The starting design is a 123-residue nanobody directed at an HTH gntR-type domain-containing protein from Eubacteriales.

Target sequence: MEYRTVSIADQVFEKIERDILSGEYSHGEVLTENRLSEKHDVSRTPVREALRKLEQQHLIEMSTKGAVVKLFIS

Starting nanobody: QVQLVESGGGLAKPGGSLRLSCVATGTTYRIWDMGWYRQAPGKDRELVAEIYSSGSTYYADSVKGRFTISRDDAKNAVYLQMSDLKSEDTAVYYCNIKLLLRGPPDDYVINYWGQGTRVTVSS

Backbone model:
Amino acid sequence: MEYRTVSIADQVFEKIERDILSGEYSHGEVLTENRLSEKHDVSRTPVREALRKLEQQHLIEMSTKGAVVKLFIS
Amino acid sequence: QVQLVESGGGLAKPGGSLRLSCVATGTTYRIWDMGWYRQAPGKDRELVAEIYSSGSTYYADSVKGRFTISRDDAKNAVYLQMSDLKSEDTAVYYCNIKLLLRGPPDDYVINYWGQGTRVTVSS
């Protein structure tokens, strides 16, 4: 049996990234911290950290309404 | 110590079905994510399906509509119902669970992996 330690925020980042790239979230869709916290069963702190990383990767743009998805279809 | 016991693999014909099971023992912590990965000869390990503690699921495109993941939190178990099996589904299937733990300096995730159960689909 193998295991390793990873941060919660990195796991949340990877899941949201996966959902954006797979088309689960549409371009322009607004993702709120509460919605993401419920879906992933985590507190809002790791969600905020994940969203900050997603914005740095240009996969979302933060707005007053929440994180707006920026999907670049290949 | 956390241990994962996988079962349900074996030989199937194309179009057939198998049900994989995985039971985690040695933890009282709530399991965050549960999932199945697979590795075919000469290929990298790939995510097949994942089910979150919220009940939300993720499936790889290659298995959507054919495989169903489920979990039983009372038993700390995760299942993969595999239907309409194809030769390309031949692989070693690995159970994966993630625990959320508290610890300084921050809370963290630990991954546990099973030893694998082989699935062979051949005519």

Residues are numbered sequentially along each chain, without an antibody scheme. CDR1 and CDR2 lie across target residues Gln11, Lys15, Arg18 and Lys39 through Val42, with the binder's Trp32 and Tyr52 packing among salt bridges. CDR3 follows the target's N-terminal strand, bonding backbone to backbone.

All structures and binding outcomes here are computed, and none has been checked by experiment. Each variant mutates the reference, the best nanobody so far, and its mutations carry forward only if it improves on that design.

## Arg30 to Pro, Tyr52 to Asp

Arg30 forms a salt bridge with target Asp41. Tyr52 rests against target Lys15, Lys39 and His40 and hydrogen-bonds to Arg18. Applied to the reference, these mutations are predicted to strongly disfavor binding. No reliable pose emerges. Losing the well-connected ring is a plausible cause, though proline may contribute.

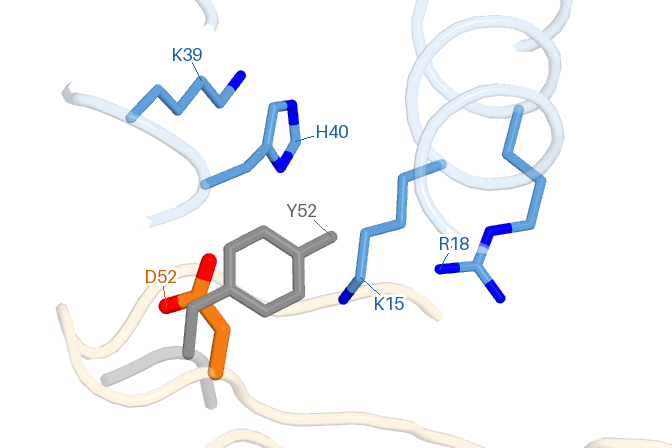
Tyr52 to Asp, with the old side chain gray, the new one orange, and target Lys15, Arg18, Lys39 and His40 blue. The close-ups each come from a single predicted structure, whose polar contacts are dashed; only those that persist from model to model count as bonds in the text.

## Tyr58 to Val, Asp107 to Asn

Tyr58 lies against target Arg18, while Asp107 grazes target Ile8. The prediction for this pair is reduced binding. Asn107 settles against Ile8, but Val58 hardly reaches target Arg18 and Asp19, suggesting that valine is too short to replace the ring.

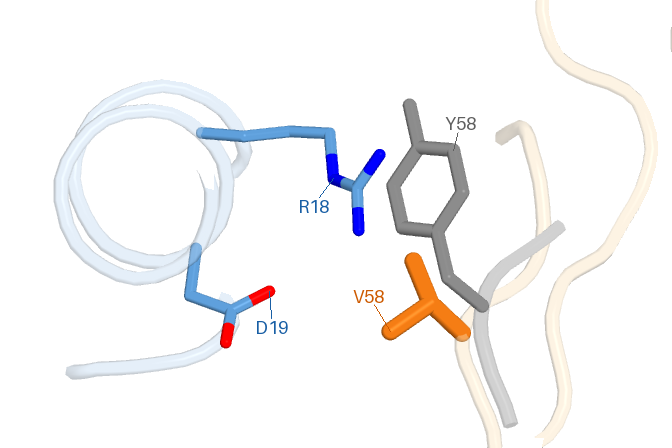
Tyr58 to Val beside target Arg18 and Asp19.

## Arg30 to Lys, Asn111 to Glu

Arg30 pairs with target Asp41, and Asn111 shares a backbone hydrogen bond with target Arg4. Modeling suggests that the binder gains affinity, and this variant becomes the reference. Lys30 now only brushes Asp41, and Glu111 skims target Glu2, Tyr3 and Arg4. These lighter contacts do not explain the gain.

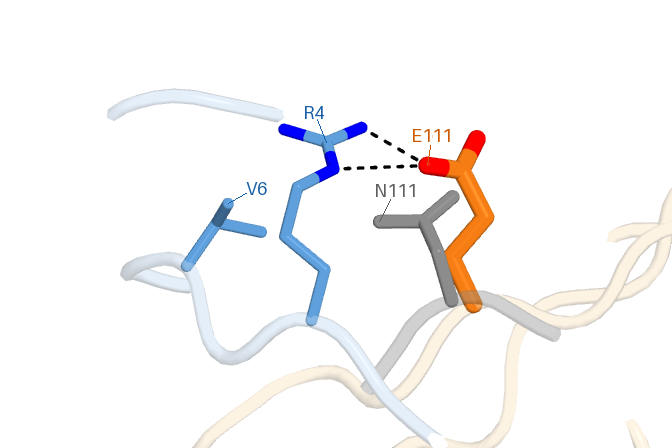
Asn111 to Glu near target Arg4 and Val6.

## Tyr58 to Asn, Ile110 to Ser

Tyr58 contacts target Arg18, and Ile110 leans on target Tyr3. If both mutations are introduced, binding is expected to weaken. Asn58 still meets Arg18, but Ser110 has no lasting partner, and the binder's Glu50 loses its salt bridge to Arg18. Either smaller side chain could be loosening the interface.

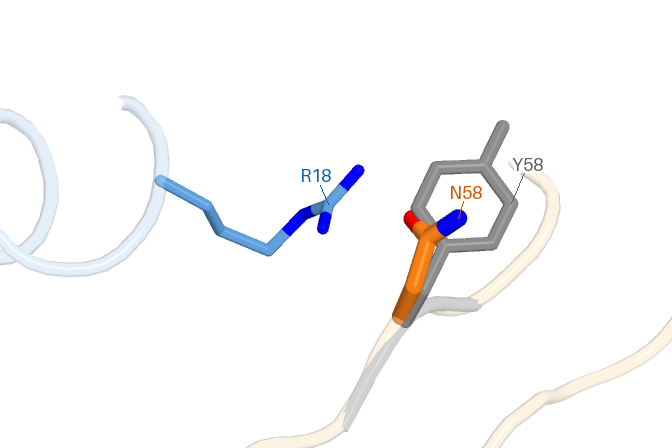
Tyr58 to Asn at target Arg18, with the old binder overlaid on the new pose.

## Tyr58 to Phe

This mutation removes the hydroxyl from the ring beside target Arg18. The calculation suggests essentially unchanged binding, so the reference keeps tyrosine. Phe58 preserves the packing, implying that the hydroxyl contributes little.

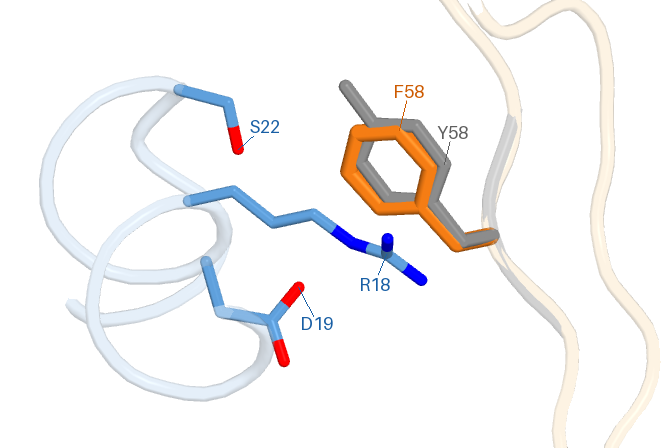
Tyr58 to Phe with target Arg18, Asp19 and Ser22.

## Tyr52 to Asp, Glu111 to Arg

Tyr52 sits among target Lys15, Arg18, Lys39 and His40, while Glu111 skims the target's N-terminus. Together, the mutations strongly disfavor predicted binding. Arg111 regains the backbone bond to target Arg4, but Asp52 only grazes Lys15, and the binder's Ser53, Ser54 and Ser56 all lose contacts. The ring probably helps seat CDR2, a job that a complementary charge may be unable to do.

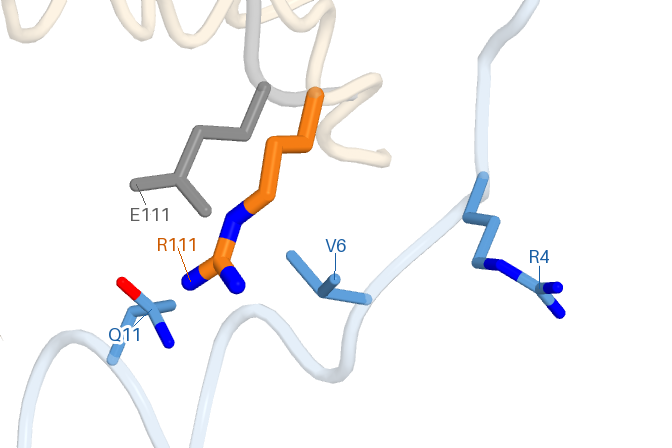
Glu111 to Arg near target Arg4, Val6 and Gln11.

## Tyr52 to Phe, Ser54 to Thr

Tyr52 hydrogen-bonds to target Arg18, while Ser54 nestles against target Lys39 and bonds to its backbone. The predicted call is sharply reduced binding. Phe52 keeps target Lys15 and His40 but loses Arg18 and Lys39. Thr54 retains the backbone bond without the packing. The missing hydroxyl, the added methyl or both could be responsible.

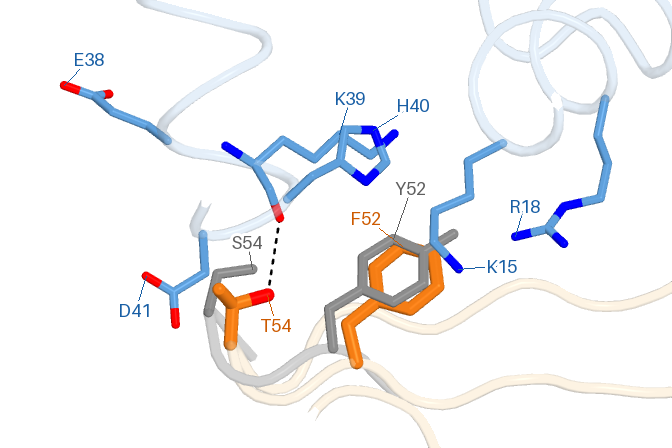
Tyr52 to Phe and Ser54 to Thr among target Lys15, Arg18 and Glu38 through Asp41.

## Ser56 to Thr

Ser56 also rests on target Lys39. Modeling suggests that the binder loses affinity with threonine here. Thr56 keeps that contact and the binder's Trp32 gains target Val12, but neighboring Ser54 stops packing against Lys39. The extra methyl may disturb a closely fitted turn.

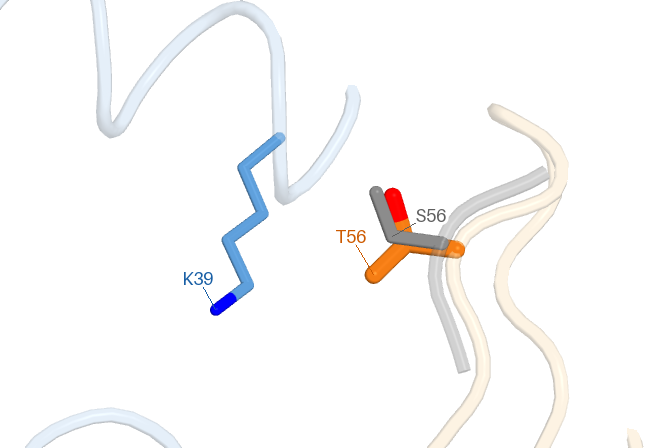
Ser56 to Thr beside target Lys39.

## Leu100 to Arg

Leu100, in CDR3, lies against target Ile8. With arginine introduced, binding is predicted to improve, and the mutation joins the reference. Arg100 still contacts Ile8 and also reaches target Asp41, forming a salt bridge and a hydrogen bond to its backbone. Its hydrocarbon stem likely does leucine's job while the charged tip adds an anchor.

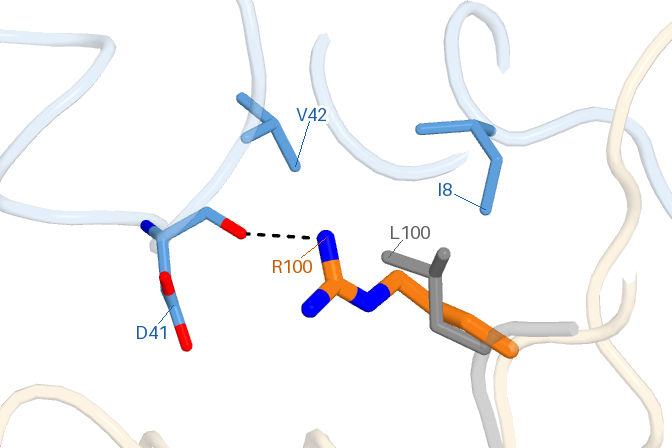
Leu100 to Arg with target Ile8, Asp41 and Val42.

## Ser54 to Thr

Ser54 holds target Lys39 through packing and a hydrogen bond. Applied alone, this mutation strongly disfavors binding in the model, and the binder cannot be placed with confidence. Threonine keeps a hydroxyl, so its branched shape is the likely problem.

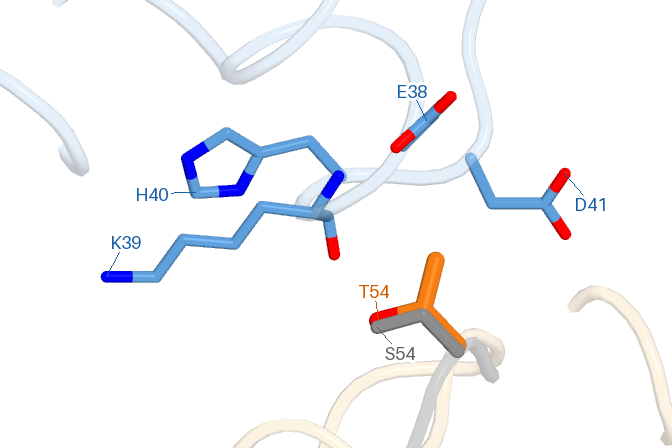
Ser54 to Thr near target Glu38 through Asp41, with the variant overlaid on the reference pose.

## Lys98 to Arg

Lys98, in CDR3, lies against target Gln11. The prediction is greatly reduced binding, with no dependable pose to inspect. Since the charge is conserved, arginine's broader tip may simply not fit.

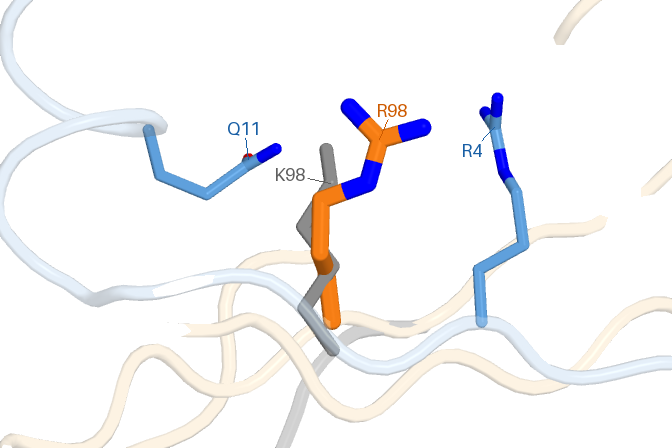
Lys98 to Arg near target Arg4 and Gln11, overlaid on the reference pose.

## Ser54 to Thr, Tyr108 to Phe

Ser54 contacts target Lys39, and Tyr108 covers target Thr5. Modeling suggests a large loss of affinity and leaves the pose uncertain. Thr54 does this by itself, so the variant says little about Phe108.

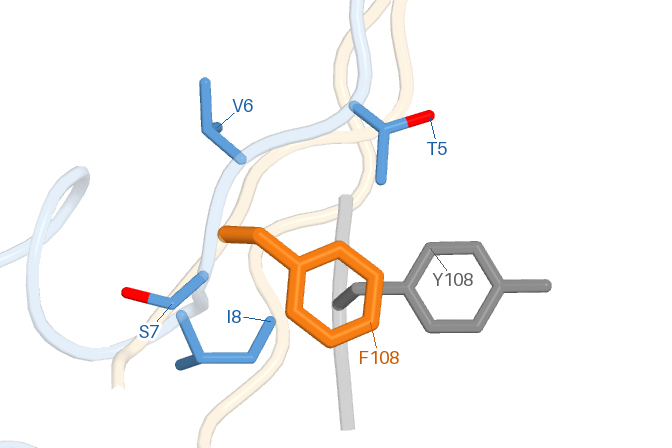
Tyr108 to Phe near target Thr5 through Ile8, overlaid on the reference pose.

## Ser54 to Thr, Asp107 to Ser

Ser54 bonds to the backbone of target Lys39, while Asp107 lightly touches target Ile8. If both are mutated, binding is expected to weaken severely. Again no convincing pose appears, and Ser107 evidently cannot offset the threonine.

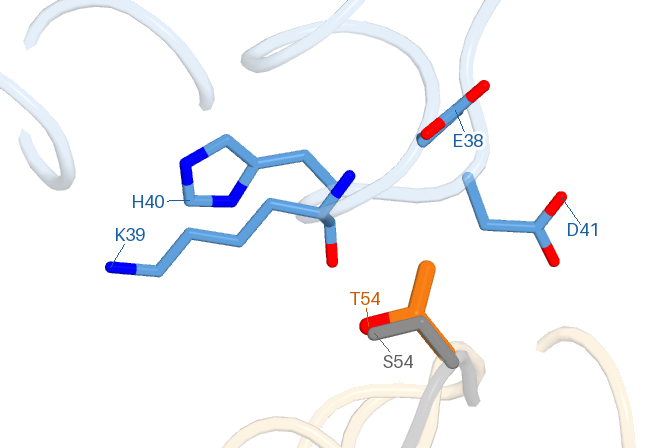
Ser54 to Thr beside target Glu38 through Asp41, overlaid on the reference pose.

## Tyr58 to Asp, Tyr108 to Phe

These tyrosines rest on target Arg18 and Thr5, respectively. Replacing them is predicted to heavily disfavor binding. Phe108 keeps its contact. Asp58 forms a salt bridge with target Lys39 but approaches the target's acidic Asp19 and Glu24, and the binder's Ser54 and Ser56 lose their packing against Lys39. Repulsion and lost packing probably outweigh the new bridge.

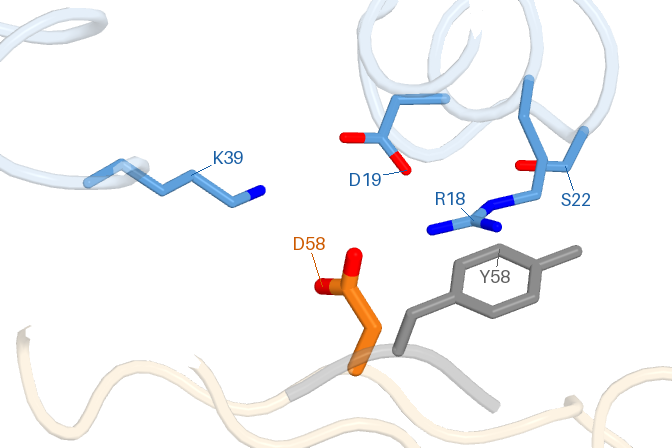
Tyr58 to Asp among target Arg18, Asp19, Ser22 and Lys39.

## Tyr58 to Phe, Tyr108 to Gly

The same tyrosines, against target Arg18 and Thr5, change again. The predicted call is little effect on binding, so the reference stands. Phe58 contacts target Arg18 and Ser22, Gly108 merely brushes target Val6 and Ile8, and the binder's Arg100 loses its salt bridge. The ring at 108 seems dispensable, although opposing effects could be canceling.

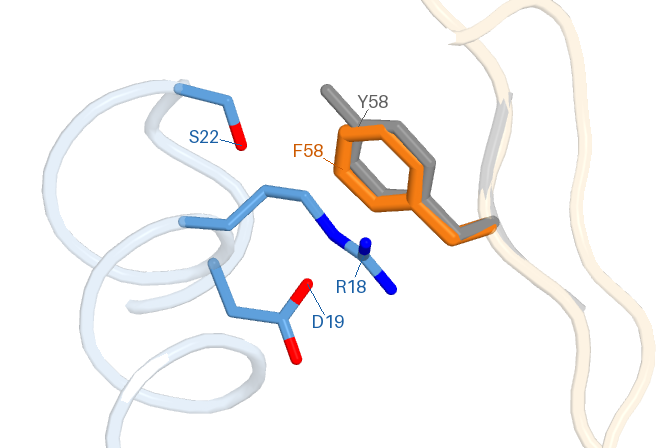
Tyr58 to Phe beside target Arg18, Asp19 and Ser22.

## Tyr29 to Gly, Tyr58 to Phe

Tyr29, in CDR1, has no persistent target contact, while Tyr58 leans on target Arg18. Modeling suggests a gain in affinity, and both mutations enter the reference. Phe58 meets target Arg18 and Ser22, and Gly29 remains without a partner. Phe58 alone is neutral in an earlier background, so glycine may help indirectly through loop shape, but the contacts do not settle this.

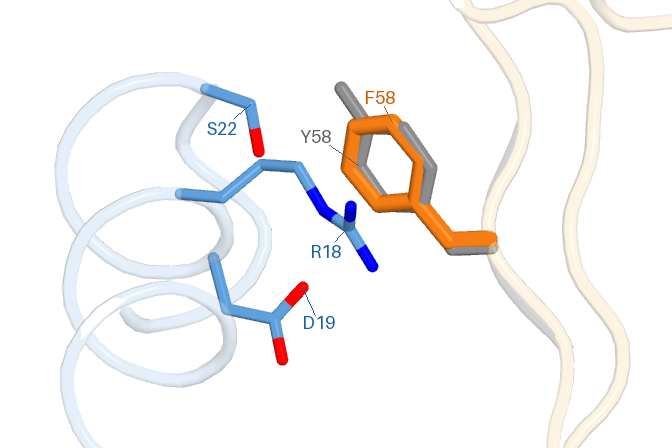
Tyr58 to Phe near target Arg18, Asp19 and Ser22.

## Glu50 to Asp

Glu50 forms a salt bridge with target Arg18. If it is shortened to aspartate, binding is predicted to stay about the same, so glutamate remains. Asp50 keeps the bridge, though the binder's Lys98 loses a hydrogen bond to target Gln11. Charge appears to matter more than length here.

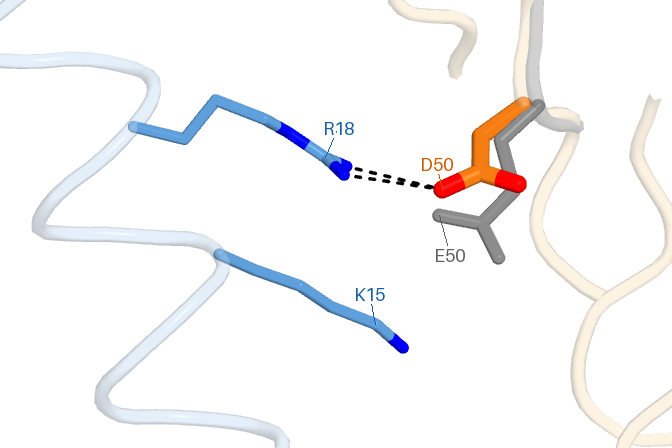
Glu50 to Asp with target Lys15 and Arg18.

## Tyr52 to Leu

Tyr52 packs among target Lys15, Lys39 and His40 and bonds to Arg18. The calculation suggests poorer binding. Leu52 keeps Lys15 and Lys39 but gives up His40 and Arg18, while the binder's Glu50 gains a bridge to Lys15. Hydrophobic bulk apparently supplies only part of what tyrosine offers.

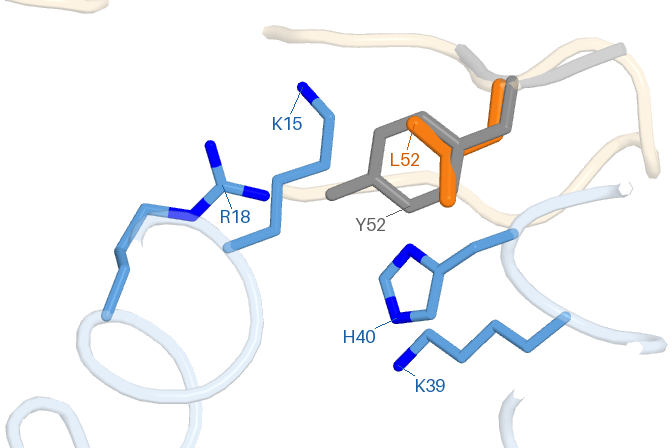
Tyr52 to Leu among target Lys15, Arg18, Lys39 and His40.

## Tyr52 to Leu, Val109 to Asp

Tyr52 has those same partners, while Val109 touches target Ile8 and Gln11 and shares a backbone bond with target Val6. Applied to the reference, this pair disfavors predicted binding. Leu52 contacts target Lys15 and His40. Asp109 keeps the backbone bond but trades its packing for a hydrogen bond to Gln11, and the binder's Trp32 loses target Val12 and Val42. New salt bridges elsewhere seem not to compensate, and Leu52 alone could explain the decline.

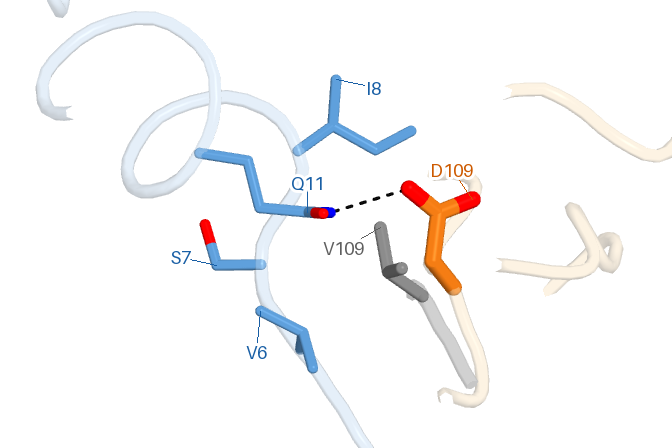
Val109 to Asp near target Val6, Ser7, Ile8 and Gln11.

## The resulting design

The best design carries Tyr29 to Gly, Arg30 to Lys, Tyr58 to Phe, Leu100 to Arg and Asn111 to Glu. It is predicted to bind far better than the start, with a confidently modeled interface.

Final nanobody: QVQLVESGGGLAKPGGSLRLSCVATGTTGKIWDMGWYRQAPGKDRELVAEIYSSGSTFYADSVKGRFTISRDDAKNAVYLQMSDLKSEDTAVYYCNIKLRLRGPPDDYVIEYWGQGTRVTVSS

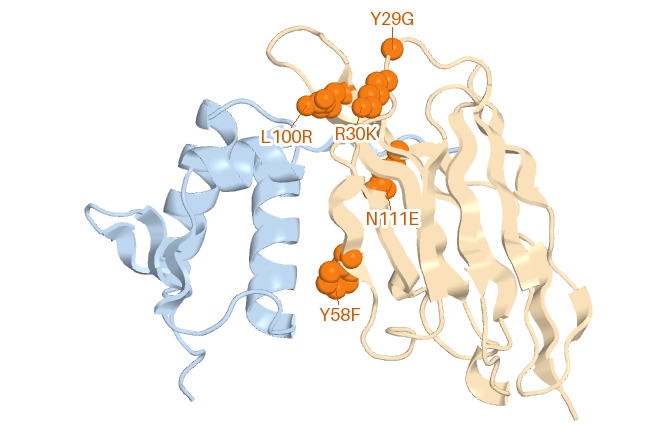
The whole final complex, with the target pale blue, the binder pale orange and side chains that differ from the start as orange spheres.

## What this target wants

The predictions favor a closely fitted CDR2: tyrosine at 52, small serines at 54 and 56 against target Lys39, and an aromatic ring at 58 against target Arg18. Acidic binder residues meet the basic face of the target's helix, with Asp33 at Lys15 and either Glu50 or Asp50 at Arg18. The binder's Trp32 and Ser53, never mutated, also hold the target around His40 and Asp41.

In CDR3, the predictions favor lysine at 98 and arginine at 100, which spans target Ile8 and Asp41, while binder Val109, Ile110 and Tyr112 line the target's N-terminal segment. They argue against replacing Tyr52, putting small or acidic residues at 58, or assuming that conservative mutations are safe: threonine at 54 or 56 and arginine at 98 each lower predicted binding on their own.